Sequence variants of a nanobody against a BolA-like protein

The target is a eukaryotic BolA-like protein: MGVTKEGVEETLKAKLTPTHLVVIDTSGGCGASFDIEIASSNFEGKRLLERHRLVNAALAEELKDIHALSIRKALTPKQWEEQHPAPENLATA

The starting nanobody, numbered sequentially along its chain, is: EVQLVESGGGVVQPGGSLRLSCAASGFTLSDYYMHWVRQAPGKGPEWVSSIYRYTGRTLYADSVKGRFTISRDNSKNTLYLQMNSLRPEDTALYYCARTNYATRSQSELLRNVDYSSQGTLVTVSS

Structure prediction before any mutation:
């Protein structure tokens, strides 16, 4: 398939300059569906629906070939840091 | 050009203290996530501490909590690690590292380091 996890990551990095980004291919590597967690200063002052629109607009070309996109988190960088205030080993959860 | 130059390492007895410095040039410290990383002889890199870019909150590995303090002085563009109550197991090469990216995974953090200092040796022994 033409859409890859890496391609989605590259596009989001280029257009939204995130300070945190997780892209998961939820279609078993086929590129048909993705989950996204993203923190970006471009979300400042915007409601959740507007943040989702920014992500969708950034991925306009990829969405032509994607069946499902789930935006699990769309946070400002400060919001992301506030959700991770307790020190911990940087272990995977 | 981006440079990170660390200093302050040396030999110290158990229970002693050292303060490491990491002077940054070519960029403003507060525009990035900054970290201290150490590597003990024969072991892989171990994350020690971070300071968050936007909130300034500090994070520590469990092995150093209560003994080490990360800080930065933006007027000197310098990152610090105050190390108190040092133990032989703290013996390692210590270096500072910069990322544009924050994550909850040590391996992902280390993969996203774009610049780091050369390292300064800290030896804790009697």
């Amino acid at each position: 398939m033409g859409v890859t996890k890496e391609g989605v990551e590259e596009t989001l990095k280029a257009k939204l300059t995130p300070t945190h980004l997780v892209v998961i291919d939820t279609s078993g590597g086929c590129g048909a569906s993705f989950d996204i967690e993203i923190a970006s200063s471009n979300f400042e002052g915007k409601r959740l629906l507007e943040r989702h629109r920014l992500v969708n607009a950034a991925l306009a070309e990829e969405l032509k070939d994607i069946h499902a996109l789930s935006i699990r988190k769309a946070l400002t960088p400060k919001q992301w840091e506030e959700q991770h205030p307790a020190p911990e080993n940087l272990a995977t959860a | 050009e981006v440079q990170l130059v660390e200093s302050g390492g040396g030999v110290v007895q158990p229970g002693g203290s050292l303060r490491l410095s990491c002077a940054a040039s070519g960029f403003t410290l507060s525009d990035y996530y900054m970290h201290w990383v150490r590597q003990a002889p024969g072991k892989g890199p171990e994350w020690v501490s971070s300071i968050y870019r936007y909130t300034g909150r500090t994070l520590y590995a469990d092995s150093v909590k209560g003994r080490f303090t990360i800080s930065r002085d933006n007027s000197k563009n310098t990152l610090y690690l105050q190390m108190n109550s040092l133990r032989p197991e703290d013996t390692a090469l210590y270096y500072c590292a910069r990322t544009n990216y924050a994550t909850r995974s040590q391996s992902e953090l280390l993969r996203n380091v774009d610049y780091s200092s050369q390292g300064t040796l800290v030896t804790v022994s009697s």

All structures and binding effects described here are computed predictions, and none has been measured.

Trial 1 combines A102L and E108D in the nanobody. A102 hydrogen-bonds through its backbone to target T19 and H20 and rests against W80, while E108 grazes target L21. The variant is predicted to bind worse than the parent sequence, meaning the best design so far. It cannot be placed reliably on the target, and the effects of the two mutations cannot be separated.

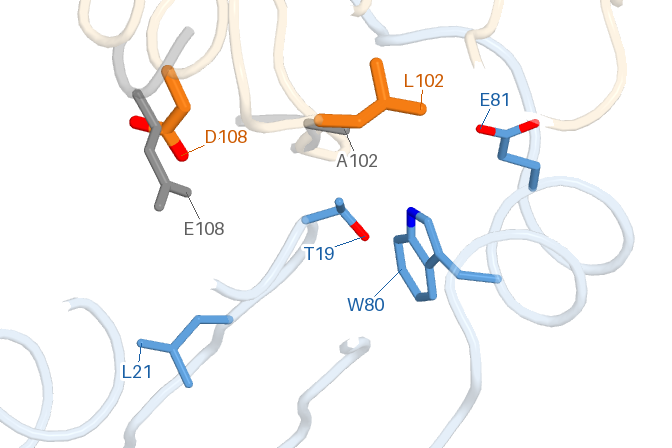
A102L and E108D near target T19, L21, W80 and E81, with old side chains in gray, new ones in orange and target residues in blue. Dashes in these pictures mark polar contacts in a single prediction; some don't hold up in repeat predictions, and the text doesn't count them.

Trial 2 pairs Y52K with A102Q. Y52 lies against target W80, E81 and H84 and hydrogen-bonds to the H84 backbone, while A102 meets target T19, H20 and W80. Introduced into the parent sequence, the pair produces a large loss in predicted binding. No dependable complex emerges; lost aromatic packing at 52 or crowding at 102 could be responsible.

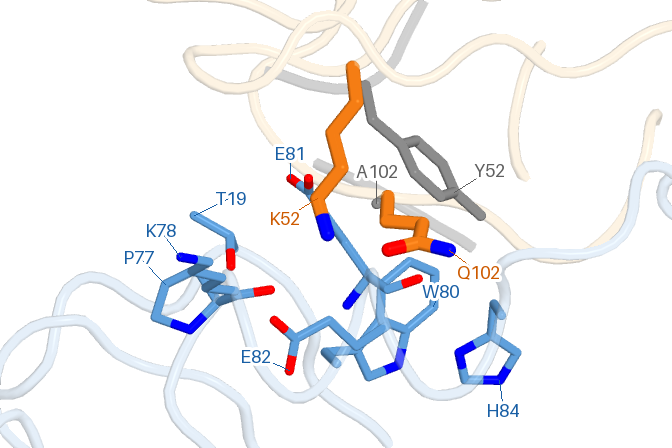
Y52K and A102Q laid onto the parent sequence's pose, near target T19, W80, E81 and H84.

Trial 3 makes L59W, where the leucine lightly brushes target H84 and A86. The computed verdict on binding is strongly unfavorable. The variant's placement is uncertain, but there may be too little room for an indole ring beside this target loop.

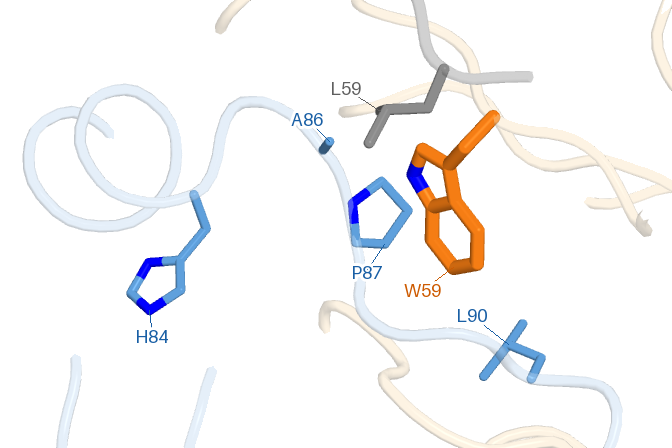
L59W with target H84, A86, P87 and L90.

Trial 4 tests R57W, replacing an arginine that leans on target P85. What follows is a steep decline in predicted binding. With no well-defined pose to inspect, one possibility is that a rigid ring cannot fit where the flexible, charged chain does.

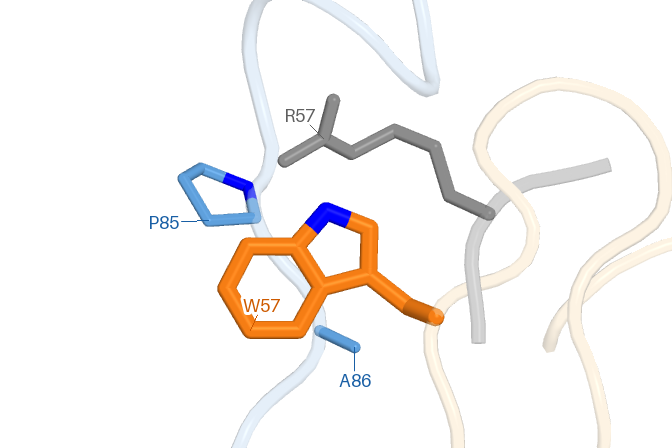
R57W with target P85 and A86.

Trial 5, Y52G, replaces the tyrosine that contacts target W80, E81 and H84. The variant is expected to be a far worse binder than the parent sequence. Its binding mode is unresolved, but glycine offers no side chain and loosens the backbone, suggesting that this position needs some bulk.

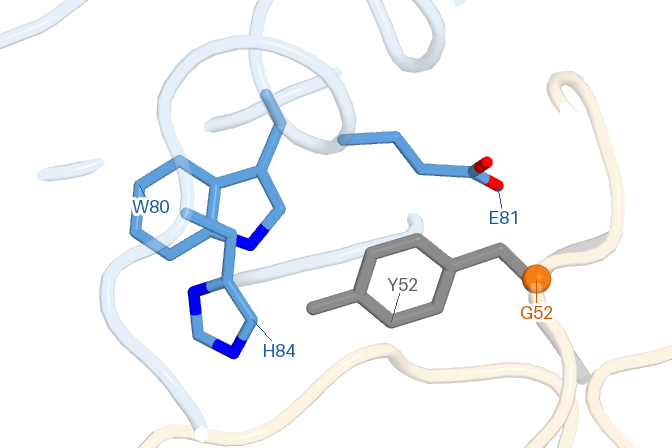
Y52G with target W80, E81 and H84.

Trial 6 makes Y101M. The tyrosine lies across target T19, H20 and L21 and hydrogen-bonds to the L21 backbone. The mutation produces a gain in predicted binding and is carried forward. Methionine covers the same residues without that hydrogen bond, so its flexible, nonpolar chain may simply fit this strand better.

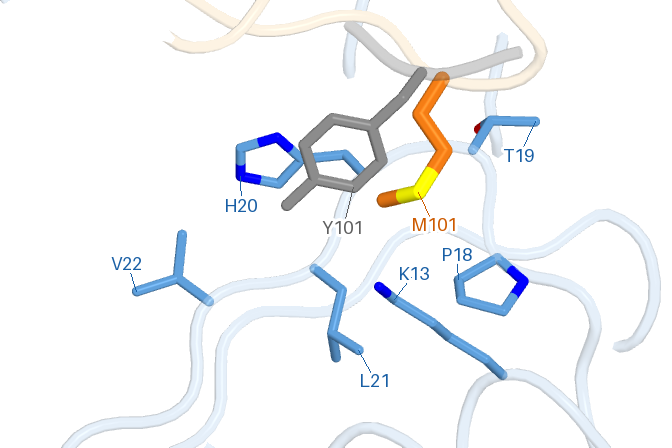
Y101M with target K13 and P18 through V22.

Trial 7 tests N100Q, at an asparagine in marginal contact with target T19. The predicted effect on binding is about neutral, and the parent sequence is retained. Glutamine only skims target P18 and T19. Nanobody R53 gains a backbone hydrogen bond to target E81, and M101 trades target L21 for K13, changes that may offset one another.

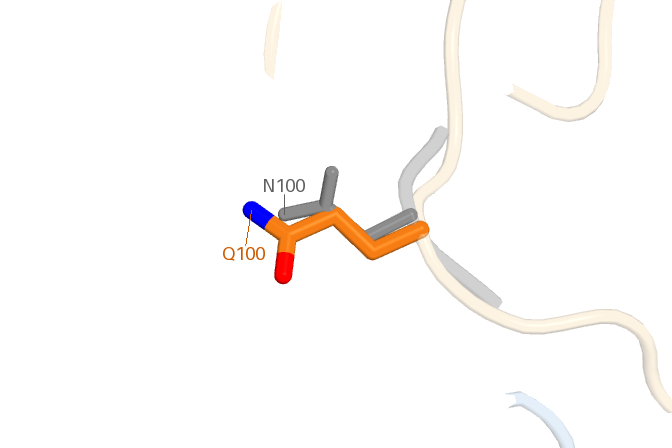
N100Q, with no target residue close enough to be drawn.

Trial 8 combines Y52L and T103Y. Here Y52 sits against target W80 and E81, and T103 just reaches target W80 and L90. The result is an improvement in modelled binding, and both mutations join the parent sequence. L52 keeps the E81 packing, while Y103 only grazes target W80 and P87. Nanobody W47 and L59 now meet target A86, R104 moves from target H84 to H20, and R57 leaves target P85. Leucine may supply enough nonpolar bulk while letting its neighbors resettle, although neither mutation can be credited alone.

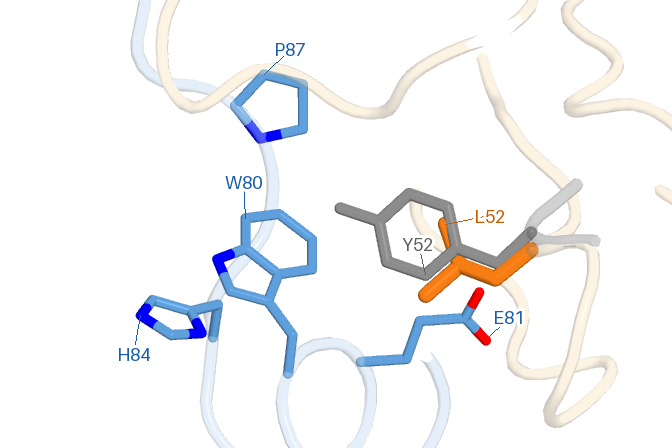
Y52L with target W80, E81, H84 and P87.

Trial 9 pairs T55Y with N100S. T55 contacts target K78 and E81, hydrogen-bonding to E81 through both backbone and side chain, while N100 brushes target T19. The variant is predicted to bind far worse than the parent sequence. Y55 extends to target E82 but loses the side-chain hydrogen bond, and S100 stays peripheral. Nanobody R53 gains a backbone bond to target E81, and M101 shifts from target L21 to P18. The missing threonine hydroxyl is a plausible cause, though this trial does not isolate it.

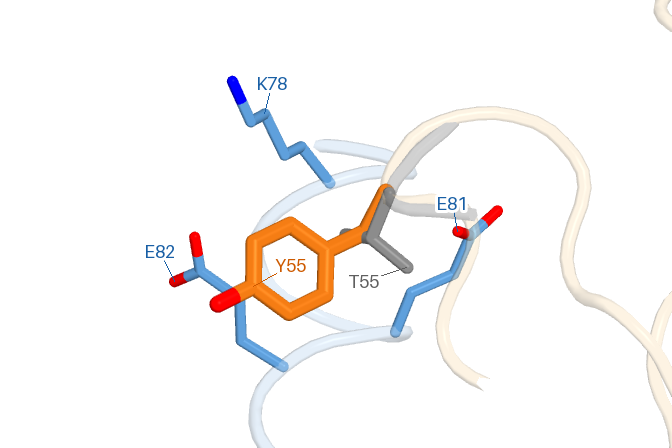
T55Y with target K78, E81 and E82.

Trial 10, M101Y, restores tyrosine where methionine covers target T19, H20 and L21. The mutation produces a large loss in computed binding. Y101 keeps only T19, nanobody Y33 loses its own contact with that residue, and the A102 backbone bonds to target T19 and H20 disappear. The rigid ring seems to hold the nanobody loop away from the strand.

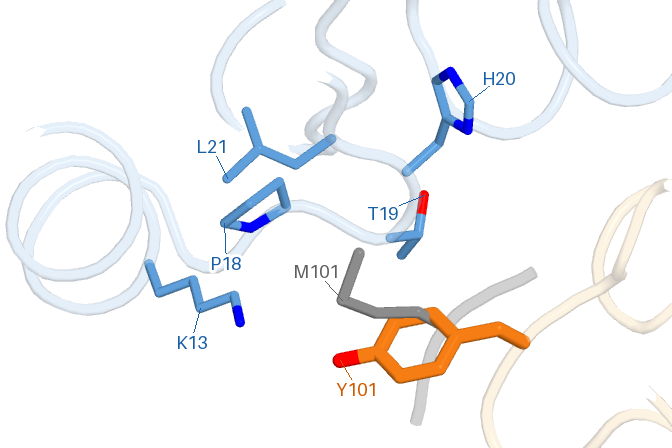
M101Y with target K13 and P18 through L21.

Trial 11 makes A102Y, at the alanine that bonds to target T19 and H20 and abuts W80. The prediction for binding is strongly unfavorable. Y102 retains the T19 bond and W80 packing but loses the H20 bond. Although nanobody R104 gains contact with target W80, W47 leaves target A86 and Q106 loses its hydrogen bond to the target P87 backbone. The larger side chain probably crowds a tight site.

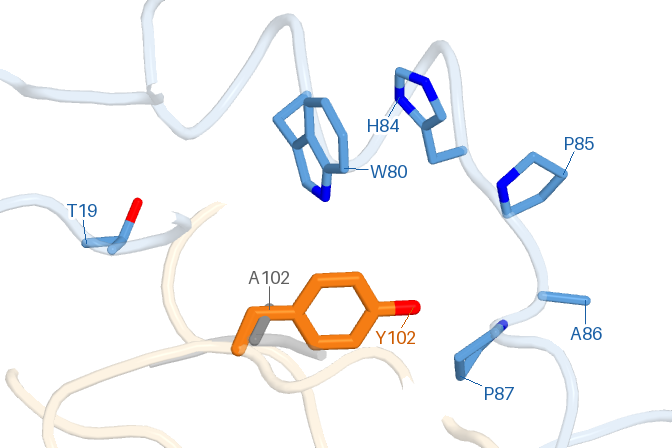
A102Y with target T19, W80 and H84 through P87.

Trial 12 tests T55Y alone, replacing the threonine that touches target K78 and hydrogen-bonds to E81. Predicted binding declines sharply. No reliable pose is obtained, but T55Y evidently suffices for a large loss without N100S, supporting the idea that a small hydroxyl-bearing residue suits the target E81 carboxylate.

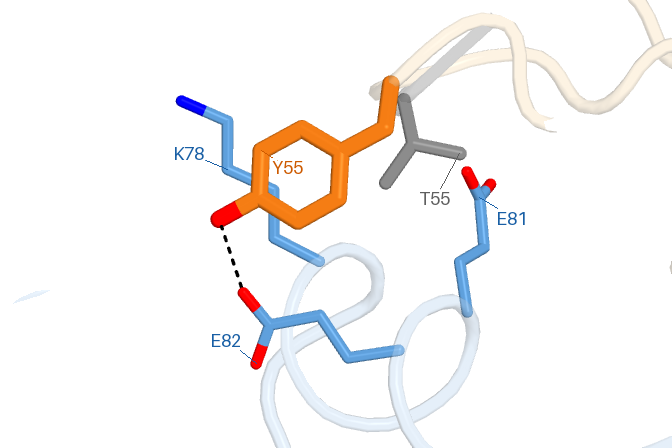
T55Y alone, with target K78, E81 and E82.

Trial 13 makes M101D, at the methionine lying along target T19, H20 and L21. The variant is modelled as a far worse binder than the parent sequence. The nanobody shifts, D101 scarcely reaches target T19, and both the Y33 contact with T19 and the A102 backbone bonds are lost. A short, charged side chain is probably unable to replace the nonpolar packing that holds this loop in place.

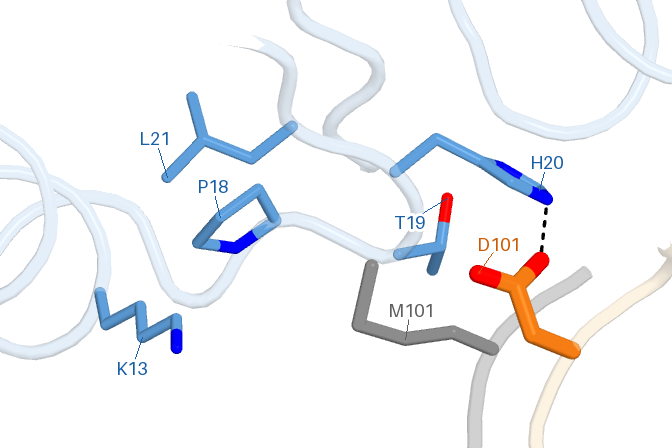
M101D with target K13 and P18 through L21.

Trial 14 combines A102Y and R104S. A102 engages target T19, H20 and W80. R104 rests on target H20, forms a salt bridge with E37, pairs its backbone with that of E88 and lies near the like-charged K73. Together the mutations produce a large loss in predicted binding. Y102 again lacks the H20 bond, and S104 merely brushes target N89 and L90. Nanobody W47 and T55 lose packing with target A86 and K78, respectively, and Q106 loses its bond to target P87. Shortening residue 104 does not rescue A102Y, and its own effect remains unknown.

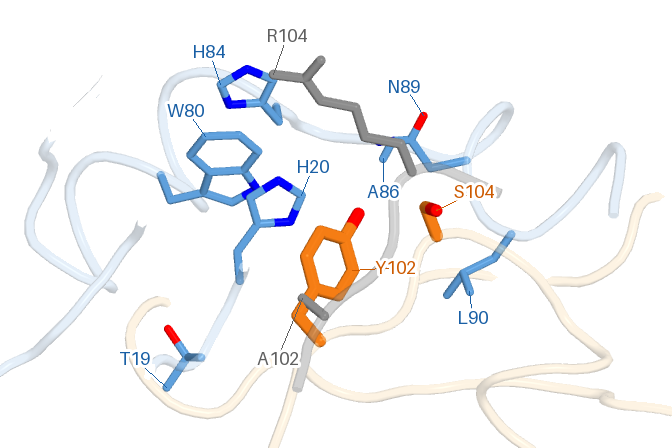
A102Y and R104S with target T19, H20, W80, H84, A86, N89 and L90.

Trial 15 makes L109Y, where the leucine only just touches target P87. The computed verdict on binding is favorable, and the mutation is carried forward. Y109 now packs against P87, likely because aromatic rings stack well on proline. Nanobody R104 regains contact with target H84 but gives up its salt bridge to E37, and W47 leaves target A86.

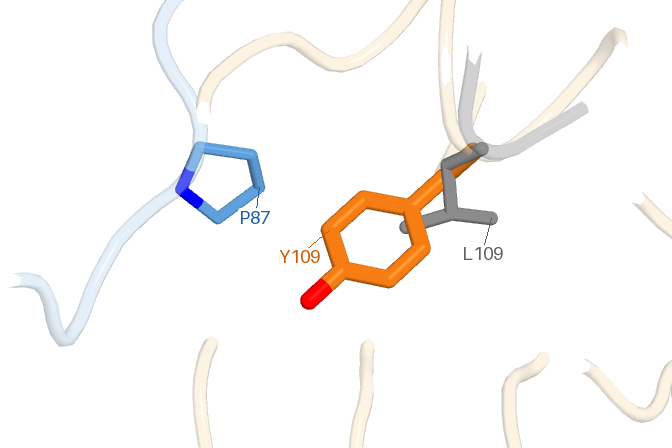
L109Y with target P87.

Trial 16 tests G56Y, at a glycine in faint contact with target E81. There is essentially no shift in predicted binding, and the parent sequence stays as it is. The tyrosine makes no persistent target contact and presumably faces solvent.

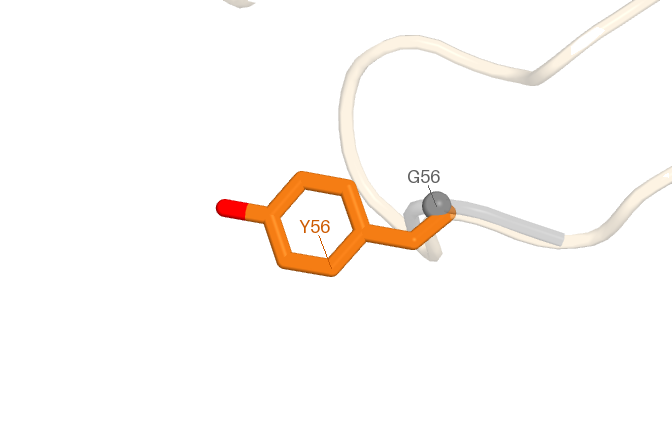
G56Y, with no target residue close enough to be drawn.

The best design carries Y52L, Y101M, T103Y and L109Y, has a confidently modelled interface and is predicted to bind far better than the starting nanobody. Its sequence is: EVQLVESGGGVVQPGGSLRLSCAASGFTLSDYYMHWVRQAPGKGPEWVSSILRYTGRTLYADSVKGRFTISRDNSKNTLYLQMNSLRPEDTALYYCARTNMAYRSQSEYLRNVDYSSQGTLVTVSS

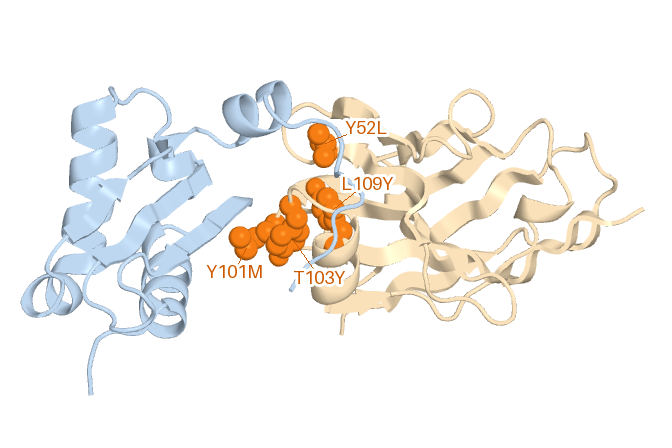
The final complex, with the target in pale blue, the nanobody in pale orange and side chains that differ from the start as orange spheres.

Overall, the predictions favor a binder that engages three parts of this target. Along the target strand from T19 to L21, they favor a flexible, nonpolar methionine at nanobody position 101 over tyrosine or aspartate. Beside it, they favor a small alanine at 102, whose backbone bonds to target T19 and H20; every variant with a larger residue there fares worse.

On the target helix, E81 accepts hydrogen bonds from nanobody Y33, the Y54 backbone and T55, where the small hydroxyl-bearing threonine is preferred to tyrosine. Nanobody position 52 appears to need nonpolar bulk, with leucine serving well in the company of Y103 and glycine serving poorly.

At the target loop from H84 to N89, the predictions favor an aromatic ring at nanobody position 109 against target P87, alongside packing from W47 and L59 and backbone pairing of R104 and Q106 with target E88. They disfavor tryptophan at nanobody positions 57 and 59, and show no benefit from the larger side chains tried at the peripheral positions 56 and 100.